The target was the Lsr2 protein from Pseudonocardia, or possibly one domain of it.

Target sequence: MSDNSISVNDWSEPEQDLVPLTRGEAVELIAEQTGRSREVAESMVRDYLDDTSTRLGYSVHRWGLDSGDVAEIRRDYEWIDYEAGENPADARARAAVNAAGWATTAAAVDREHSPGYTARADLQAAMWAERAEDGWSA

Starting minibinder sequence: MEEVRRLIRELAESEPDPENREALLVIAENPELLEAAARVIKSGSERLWRFLIRMVRRELRAR

Computed backbone of the complex, before any changes:
Amino acid sequence: MSDNSISVNDWSEPEQDLVPLTRGEAVELIAEQTGRSREVAESMVRDYLDDTSTRLGYSVHRWGLDSGDVAEIRRDYEWIDYEAGENPADARARAAVNAAGWATTAAAVDREHSPGYTARADLQAAMWAERAEDGWSA
Amino acid sequence: MEEVRRLIRELAESEPDPENREALLVIAENPELLEAAARVIKSGSERLWRFLIRMVRRELRAR
């Protein structure tokens, strides 16, 4: 009854060490950390802010960023093939297809004779399924 | 909307961390943030809730 999952006390230590960043600093940091172009890093930050604003129903574009935002951006957007012109919606559709493909593979594998491959197929299916959900789902 | 505001004030009363408590009170008093909080609560997304609280805390620390 009183178990409320909205408590912020569950946040990890990174919140306490978060470094404030301007949008430009976040873009430069992402480009440096990923080896991707500044244009791609800008797209990652833009898409993060767009998606977050949509989910909140409140524009977060004018709010400051921090190193925690950079970590979230890399987790949720670094895998997207921006250089090929892929947007987040198309990337999530690709992730859903990939997740289904790996799940089929995992179901077909002889687990007794291929335990390492089975474990890898299960991990791939889970990774792509998480990407298909974009990580903000409850 | 007064129902959501009351809920958030109740959460603030039981929140042990003073920074989290102040962030909750700011959300309860700001109509746009209150509407965002209402949407997050309706969605059931714990991650969005934590993001909203972190965002407000960051702005309070910048003062």
């Amino acid at each position: 009854m009183s178990d409320n999952s909205i408590s912020v006390n569950d946040w990890s230590e990174p919140e306490q060490d978060l470094v404030p960043l301007t949008r430009g600093e976040a873009v430069e940091l992402i480009a440096e950390q990923t080896g991707r172009s500044r244009e791609v890093a800008e797209s990652m930050v833009r898409d993060y802010l767009d998606d977050t604003s949509t989910r909140l129903g409140y524009s977060v574009h004018r709010w400051g960023l921090d190193s925690g935002d950079v970590a979230e951006i890399r987790r949720d957007y670094e895998w997207i093939d921006y250089e090929a012109g892929e947007n987040p919606a198309d990337a999530r559709a690709r992730a859903a297809v990939n997740a289904a493909g790996w799940a089929t593979t995992a179901a077909a594998v002889d687990r007794e004779h291929s335990p390492g491959y089975t474990a890898r197929a299960d991990l791939q299916a889970a990774m792509w399924a998480e990407r298909a959900e974009d990580g903000w789902s409850a | 909307m007064e129902e959501v505001r009351r809920l958030i004030r109740e959460l603030a009363e039981s929140e042990p961390d003073p920074e989290n408590r102040e962030a909750l009170l700011v959300i309860a008093e700001n109509p746009e943030l209150l509407e965002a909080a209402a949407r997050v609560i309706k969605s059931g997304s714990e991650r969005l809730w934590r993001f909203l609280i972190r965002m407000v805390r960051r702005e309070l620390r910048a003062r």

All structures and binding outcomes here were computed rather than measured, and experiments might tell a different story.

The first candidate carried the substitutions L33M, A36I, I53T and M55I. It was predicted to bind the target less well than the starting design. The binder's L33 and M55, on its third and fourth helices, had shared the target's W63, with L33 also reaching Y58 and M55 reaching V60. Binder A36 had grazed the same patch, while I53 lay against target W11. The candidate could not be placed reliably on the target, so no single change could be blamed. The starting design remained the incumbent, the best so far.

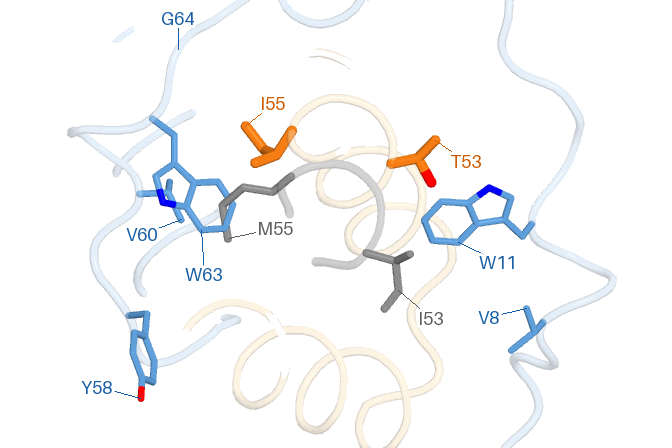
M55I and I53T near target W11, Y58, V60 and W63, with old side chains in gray, new ones in orange and target residues in blue. Each close-up shows one of several predicted models, with close polar atoms joined by dashes; the text counts only contacts that most of the models share.

The next candidate acquired P16V, E32H, F51L and I53Y. Its modelled complex was less stable than the incumbent's, and its position was uncertain. The binder's P16 had made no lasting contact, and E32 had rested on target Y58. Binder F51 had sat against target T52, L56 and W136, a surface that the smaller leucine may have covered less well. Tyrosine at 53 also added bulk where isoleucine had met target W11. None of the four was kept.

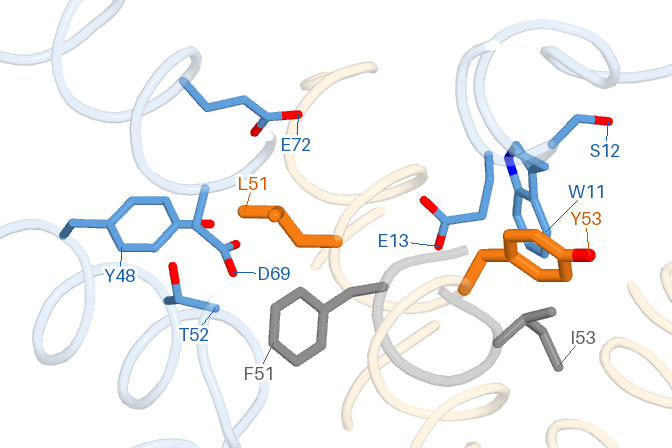
F51L and I53Y with target W11, E13, Y48, T52 and D69.

The binder bearing E59K was predicted to engage the target more tightly than the incumbent did. On the fourth helix, glutamate had leaned on target W63 and hydrogen-bonded to the backbone of G64. Lysine kept the first contact and lost the second. Elsewhere, binder F51 gained target V60 and binder M55 gained Y58, while binder R50 left W11. Lysine formed no salt bridge, but exchanging a negative charge for a positive one plausibly suited a region containing target D66 and D69. This candidate became the incumbent.

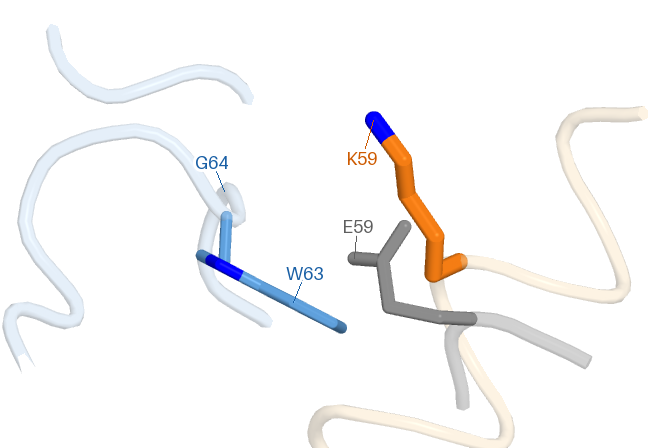
E59K beside target W63 and G64.

E32P, E46Q, R50K and R58W came next. The model suggested that they hindered recognition of the target, and it gave no dependable arrangement for the complex. The binder's R58 had formed salt bridges with target D66 and D69 and hydrogen bonds to the backbone of G64 and L65. Tryptophan has no charge with which to replace such bridges. Proline may also have strained the third helix, and the milder changes at 46 and 50 touched residues that had met the target's W11 to E13 stretch. The incumbent stayed.

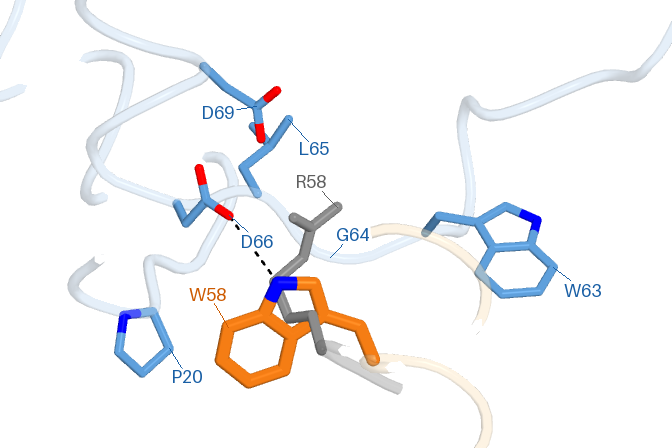
R58W with target G64, L65, D66 and D69.

For R47D, R50I, F51T and K59V, the predicted takeaway was that binding deteriorated sharply. The binder's R47 had paired with target E72 and D76, so aspartate would have brought a negative charge toward two others. Threonine offered far less surface than F51 had presented to target Y48, T52, L56, V60 and W136. The other two substitutions removed further positive charges. Repulsion and lost hydrophobic contact were both likely causes, though no trustworthy pose emerged to confirm either. The set was discarded.

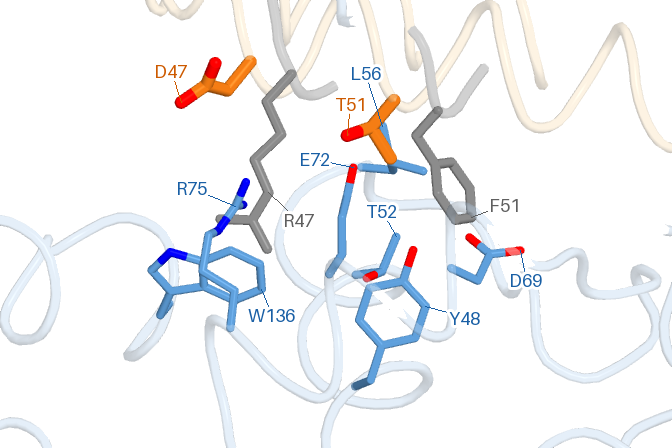
F51T and R47D with target Y48, T52, L56, E72 and R75.

Following P16F, S43Y, S45Y and R50M, the target was expected to be bound far worse than by the incumbent. The binder's P16 and S43 had lacked stable contacts, S45 had only brushed target W11 and W136, and R50 had rested on target S12 and E13. The model could not settle on a placement, and these modest earlier contacts did not explain so large a loss. Three new aromatic rings may have crowded the binder or its approach to the target. Nothing was carried forward.

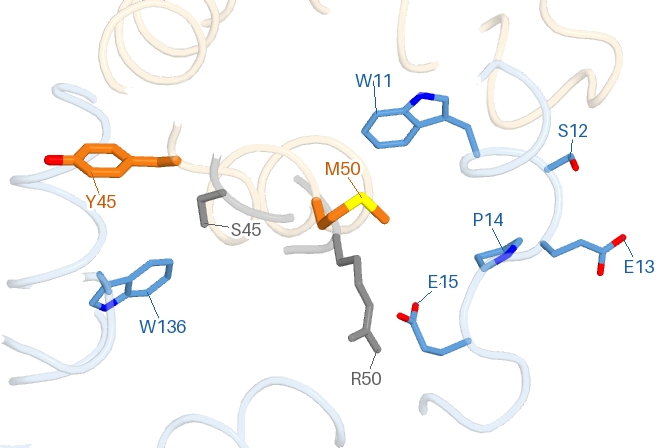
R50M and S45Y with target W11, S12, E13 and W136.

With L7I, S14Q, P16G and M55I, the complex was computed to be less stable. The first three positions had little or no contact with the target before or after. At binder position 55, methionine had reached target Y58, V60 and W63, whereas isoleucine met only W63. Binder R54 gained a hydrogen bond to target Y48. Isoleucine branches close to the backbone and may have fitted this helical site poorly, or glycine may have loosened the loop at 16, but the effects could not be separated. The incumbent was retained.

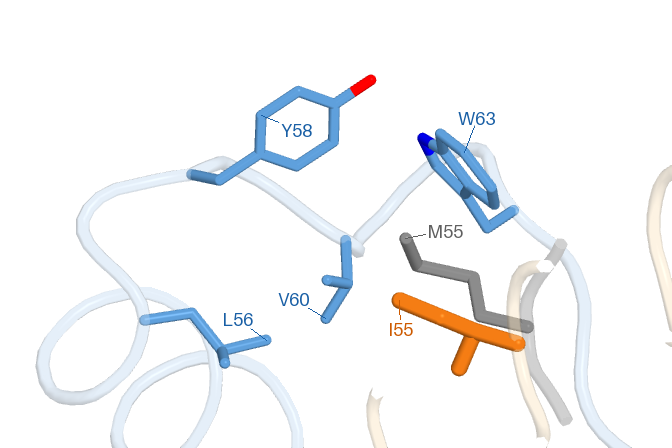
M55I with target L56, Y58, V60 and W63.

The binder bearing D17N, R39M, L48T and M55H was predicted to engage the target far more tightly than the incumbent did. N17 grazed target Q16, as aspartate had, but without a negative charge near an acidic target loop. M39 gave up arginine's hydrogen bond to the backbone of target L56 and only skimmed that area. T48 kept target R55 and L56 but lost W136. H55 retained only target W63, just as isoleucine had, so losing Y58 and V60 at this position did not by itself rule out a gain.

Binder R47 meanwhile lost its salt bridge to target E72, but gained contact with Y48 and Y77 and a hydrogen bond to Y77. Binder E32 and L33 left target Y58. The pattern suggested that the binder had settled into a somewhat different fit, for which no one substitution could take credit. All four entered the new incumbent.

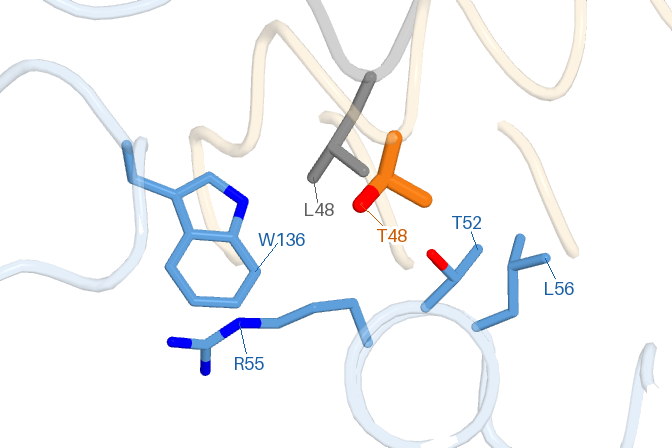
L48T with target T52, R55, L56 and W136.

Another candidate combined E19F, E46P, T48S and H55I. The model suggested that they greatly hindered recognition, leaving the binding position unresolved. The binder's E46 had lain against target W11 near the start of the fourth helix, where proline could have altered the backbone. Serine removed a methyl group from the residue facing target R55 and L56, and isoleucine replaced the ring that had met W63. Binder E19 had been only marginally involved. The incumbent was unchanged.

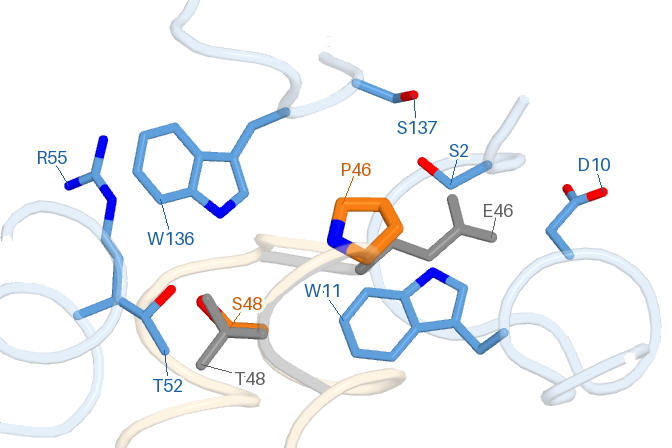
T48S and E46P, overlaid on the earlier design's pose, with target D10, W11, T52 and R55.

For E15Q, M39H, E46H and R57M, the computed result was a steep deterioration in binding. The binder's R57 had hydrogen-bonded to the backbone of target E15 and Q16, which a methionine side chain could not do in the same way. Binder E46 had contacted target W11, while the residues at 15 and 39 had touched the target only lightly. Losing the arginine's hold on the loop was one plausible cause, but no reliable complex was available to inspect. These changes were dropped.

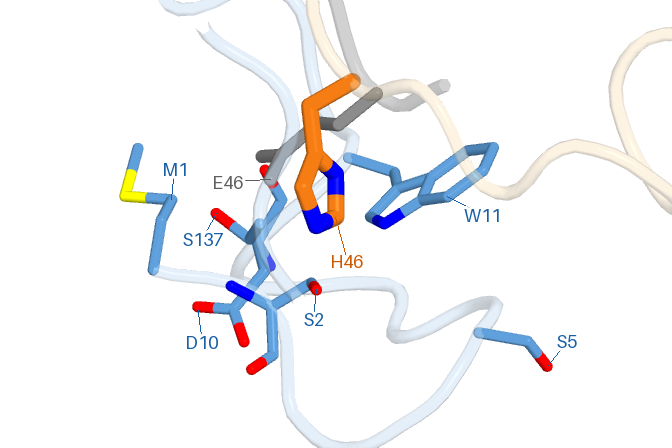
E46H, overlaid on the earlier design's pose, with target S5, D10 and W11.

Following N20D, I41K, E46P and F51L, the target was predicted to be bound far worse than by the incumbent, with no convincing placement. By then the binder's F51 was surrounded by target Y48, L49, T52, L56, V60, W63 and D69, a pocket that leucine would probably have underfilled. Binder N20 had hydrogen-bonded to the backbone of target E13, and aspartate brought like charge toward that residue. Lysine replaced a hydrophobic contact with target I6, and proline again displaced the glutamate beside W11. The candidate was set aside.

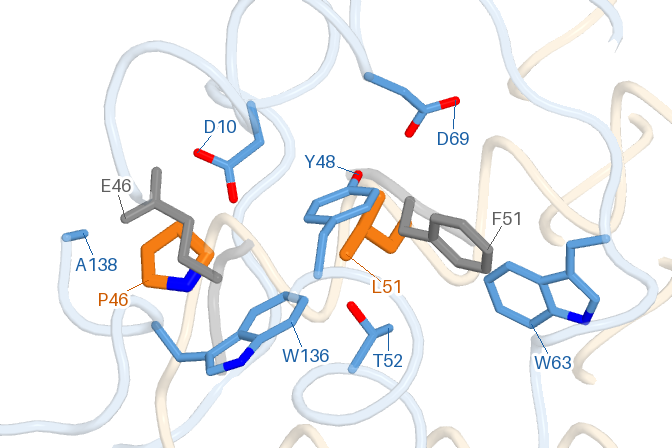
F51L and E46P with target D10, Y48, T52, W63 and D69.

When the binder acquired N20V alone, the modelled complex was about as stable as before. Valine, on the second helix, could not reproduce asparagine's hydrogen bond to the backbone of target E13 and made no persistent contact. Binder R57 also lost its bond to the backbone of target Q16. These bonds therefore seemed dispensable in this setting, or were offset by something the contacts did not reveal. The incumbent kept its asparagine.

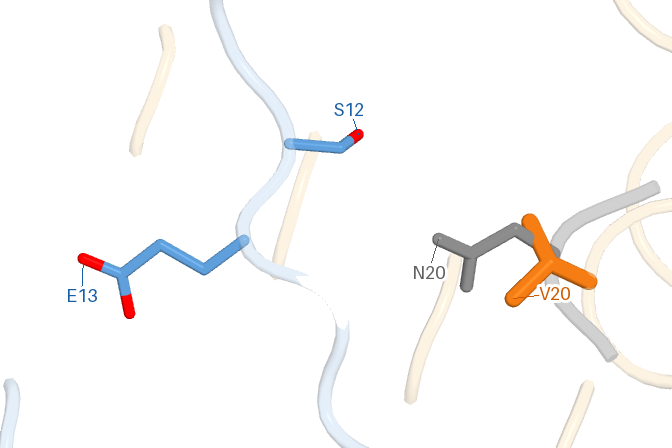
N20V beside target S12 and E13.

The binder bearing E15D was expected to engage the target more tightly than the incumbent did. In the loop after the first helix, glutamate had just reached target S12, whereas aspartate formed a hydrogen bond with it. The charge was the same, so the shorter, less flexible side chain probably positioned its carboxylate better. New contacts also appeared between binder M39 and target L56 and between binder I53 and target E13, along with a hydrogen bond from binder S45 to target R55. E15D was carried into the new incumbent.

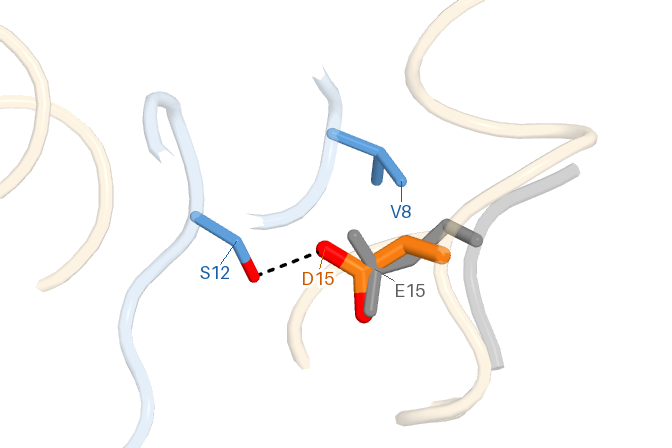
E15D with target V8 and S12.

N20H followed, and the model suggested that it hindered recognition of the target. Asparagine had been hydrogen-bonded to target S12 and the backbone of E13, while histidine instead lay against P14. Binder D15 lost its bond to target S12, and binder R50 and I53 lost contact with E13. Gains at target W63 and L18 apparently did not compensate. Since valine had been tolerated before D15 arrived, the likely problem was the larger ring disturbing the neighbouring contacts, beyond any loss of asparagine's own bonds. N20 stayed.

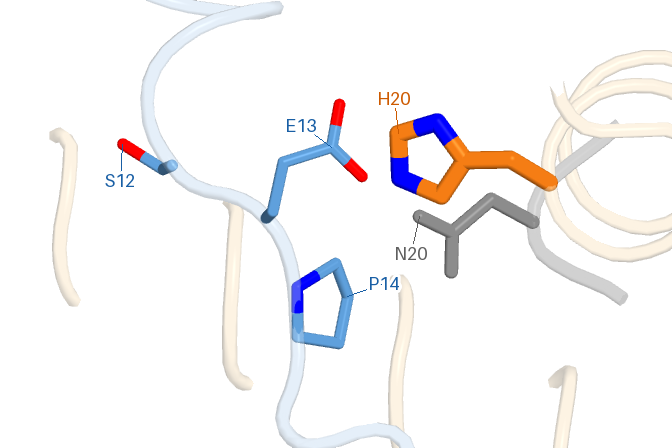
N20H with target S12, E13 and P14.

For R54D, the prediction was that binding deteriorated severely. On the fourth helix, the binder's R54 had formed salt bridges with target E13, D66, D69 and E72, hydrogen-bonded to Y48, and touched L18 and G68. Aspartate put a short, negative side chain into this acidic cluster, and the model could no longer place the binder with assurance. Because the substitution came alone, it was direct evidence that this position mattered, most likely through charge and reach. The arginine was kept.

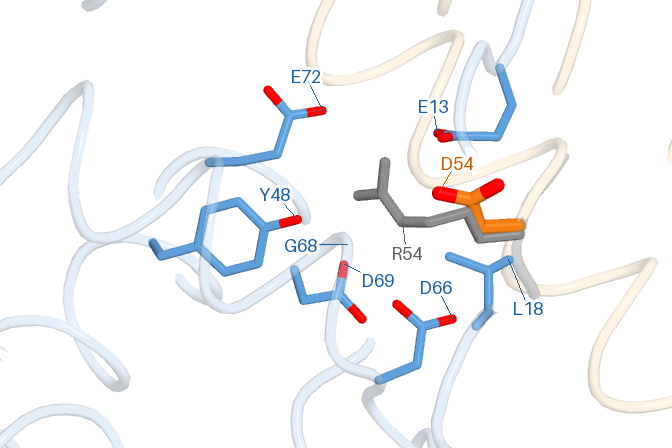
R54D, overlaid on the earlier design's pose, with target E13, Y48, D66, D69 and E72.

Following D15E, S45G, R47H and R58H, the target was predicted to be bound far worse than by the incumbent, and the pose was uncertain. D15E undid an earlier gain, and glycine removed the hydroxyl with which binder S45 could bond to target R55. Histidine, shorter than arginine and mostly neutral, was probably a poor replacement for R47 at target D76 and Y77, or for R58 at target D66 and D69. None of these was adopted.

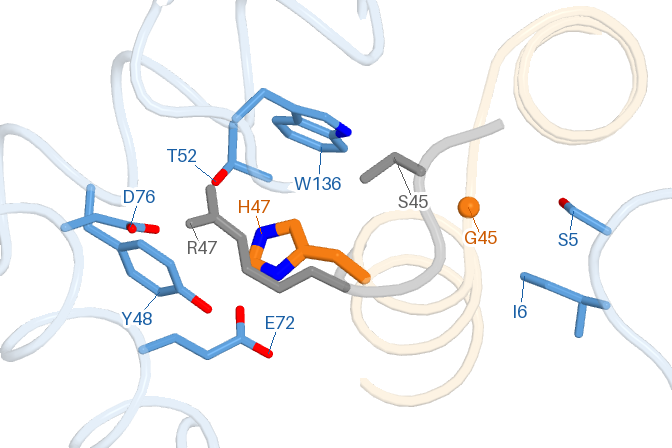
R47H and S45G with target Y48, T52, E72 and D76.

The best design overall was thus the candidate that introduced E15D, which also carried D17N, R39M, L48T, M55H and E59K. It was predicted to bind far better than the starting design, and its interface was modelled with confidence.

Final sequence: MEEVRRLIRELAESDPNPENREALLVIAENPELLEAAAMVIKSGSERTWRFLIRHVRRKLRAR

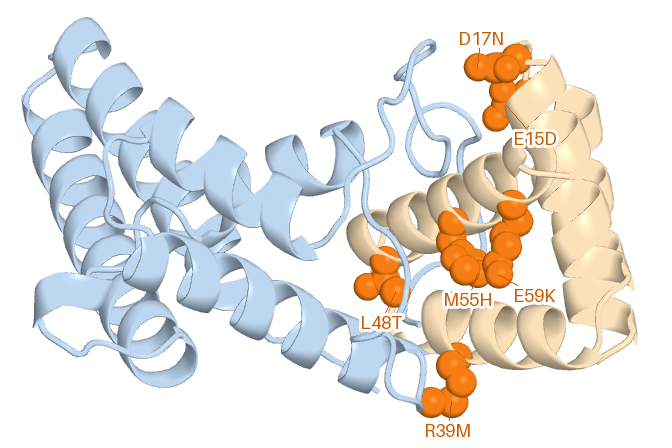
The whole final complex, with the target in pale blue, the binder in pale orange and side chains that differ from the start as orange spheres.

Taken together, the predictions favored a binder whose fourth helix presented long, positive side chains to the target's acidic surface. R54 had the clearest support, facing target E13, D66, D69 and E72. Binder R47, R50 and R58 extended this pairing to target D76, E72 and the D66 and D69 pair, respectively, though they were only changed in groups. Lysine was preferred to glutamate at 59. The favored designs also kept a large aromatic residue at 51, in the pocket lined by target Y48, L49, T52, L56, V60 and W63. Beside it, binder T48 met target L56 and binder H55 met W63.

Along the target's S12 to Q16 loop, the predictions favored short polar residues, with aspartate at binder position 15 and a compact side chain at 20, while binder R57 held the loop's backbone. They argued most directly against negative charge at 54 and histidine at 20. With less certainty, since the changes came together, they also argued against replacing the other interface arginines, shrinking F51, placing isoleucine at 55, or introducing proline at 32 or 46.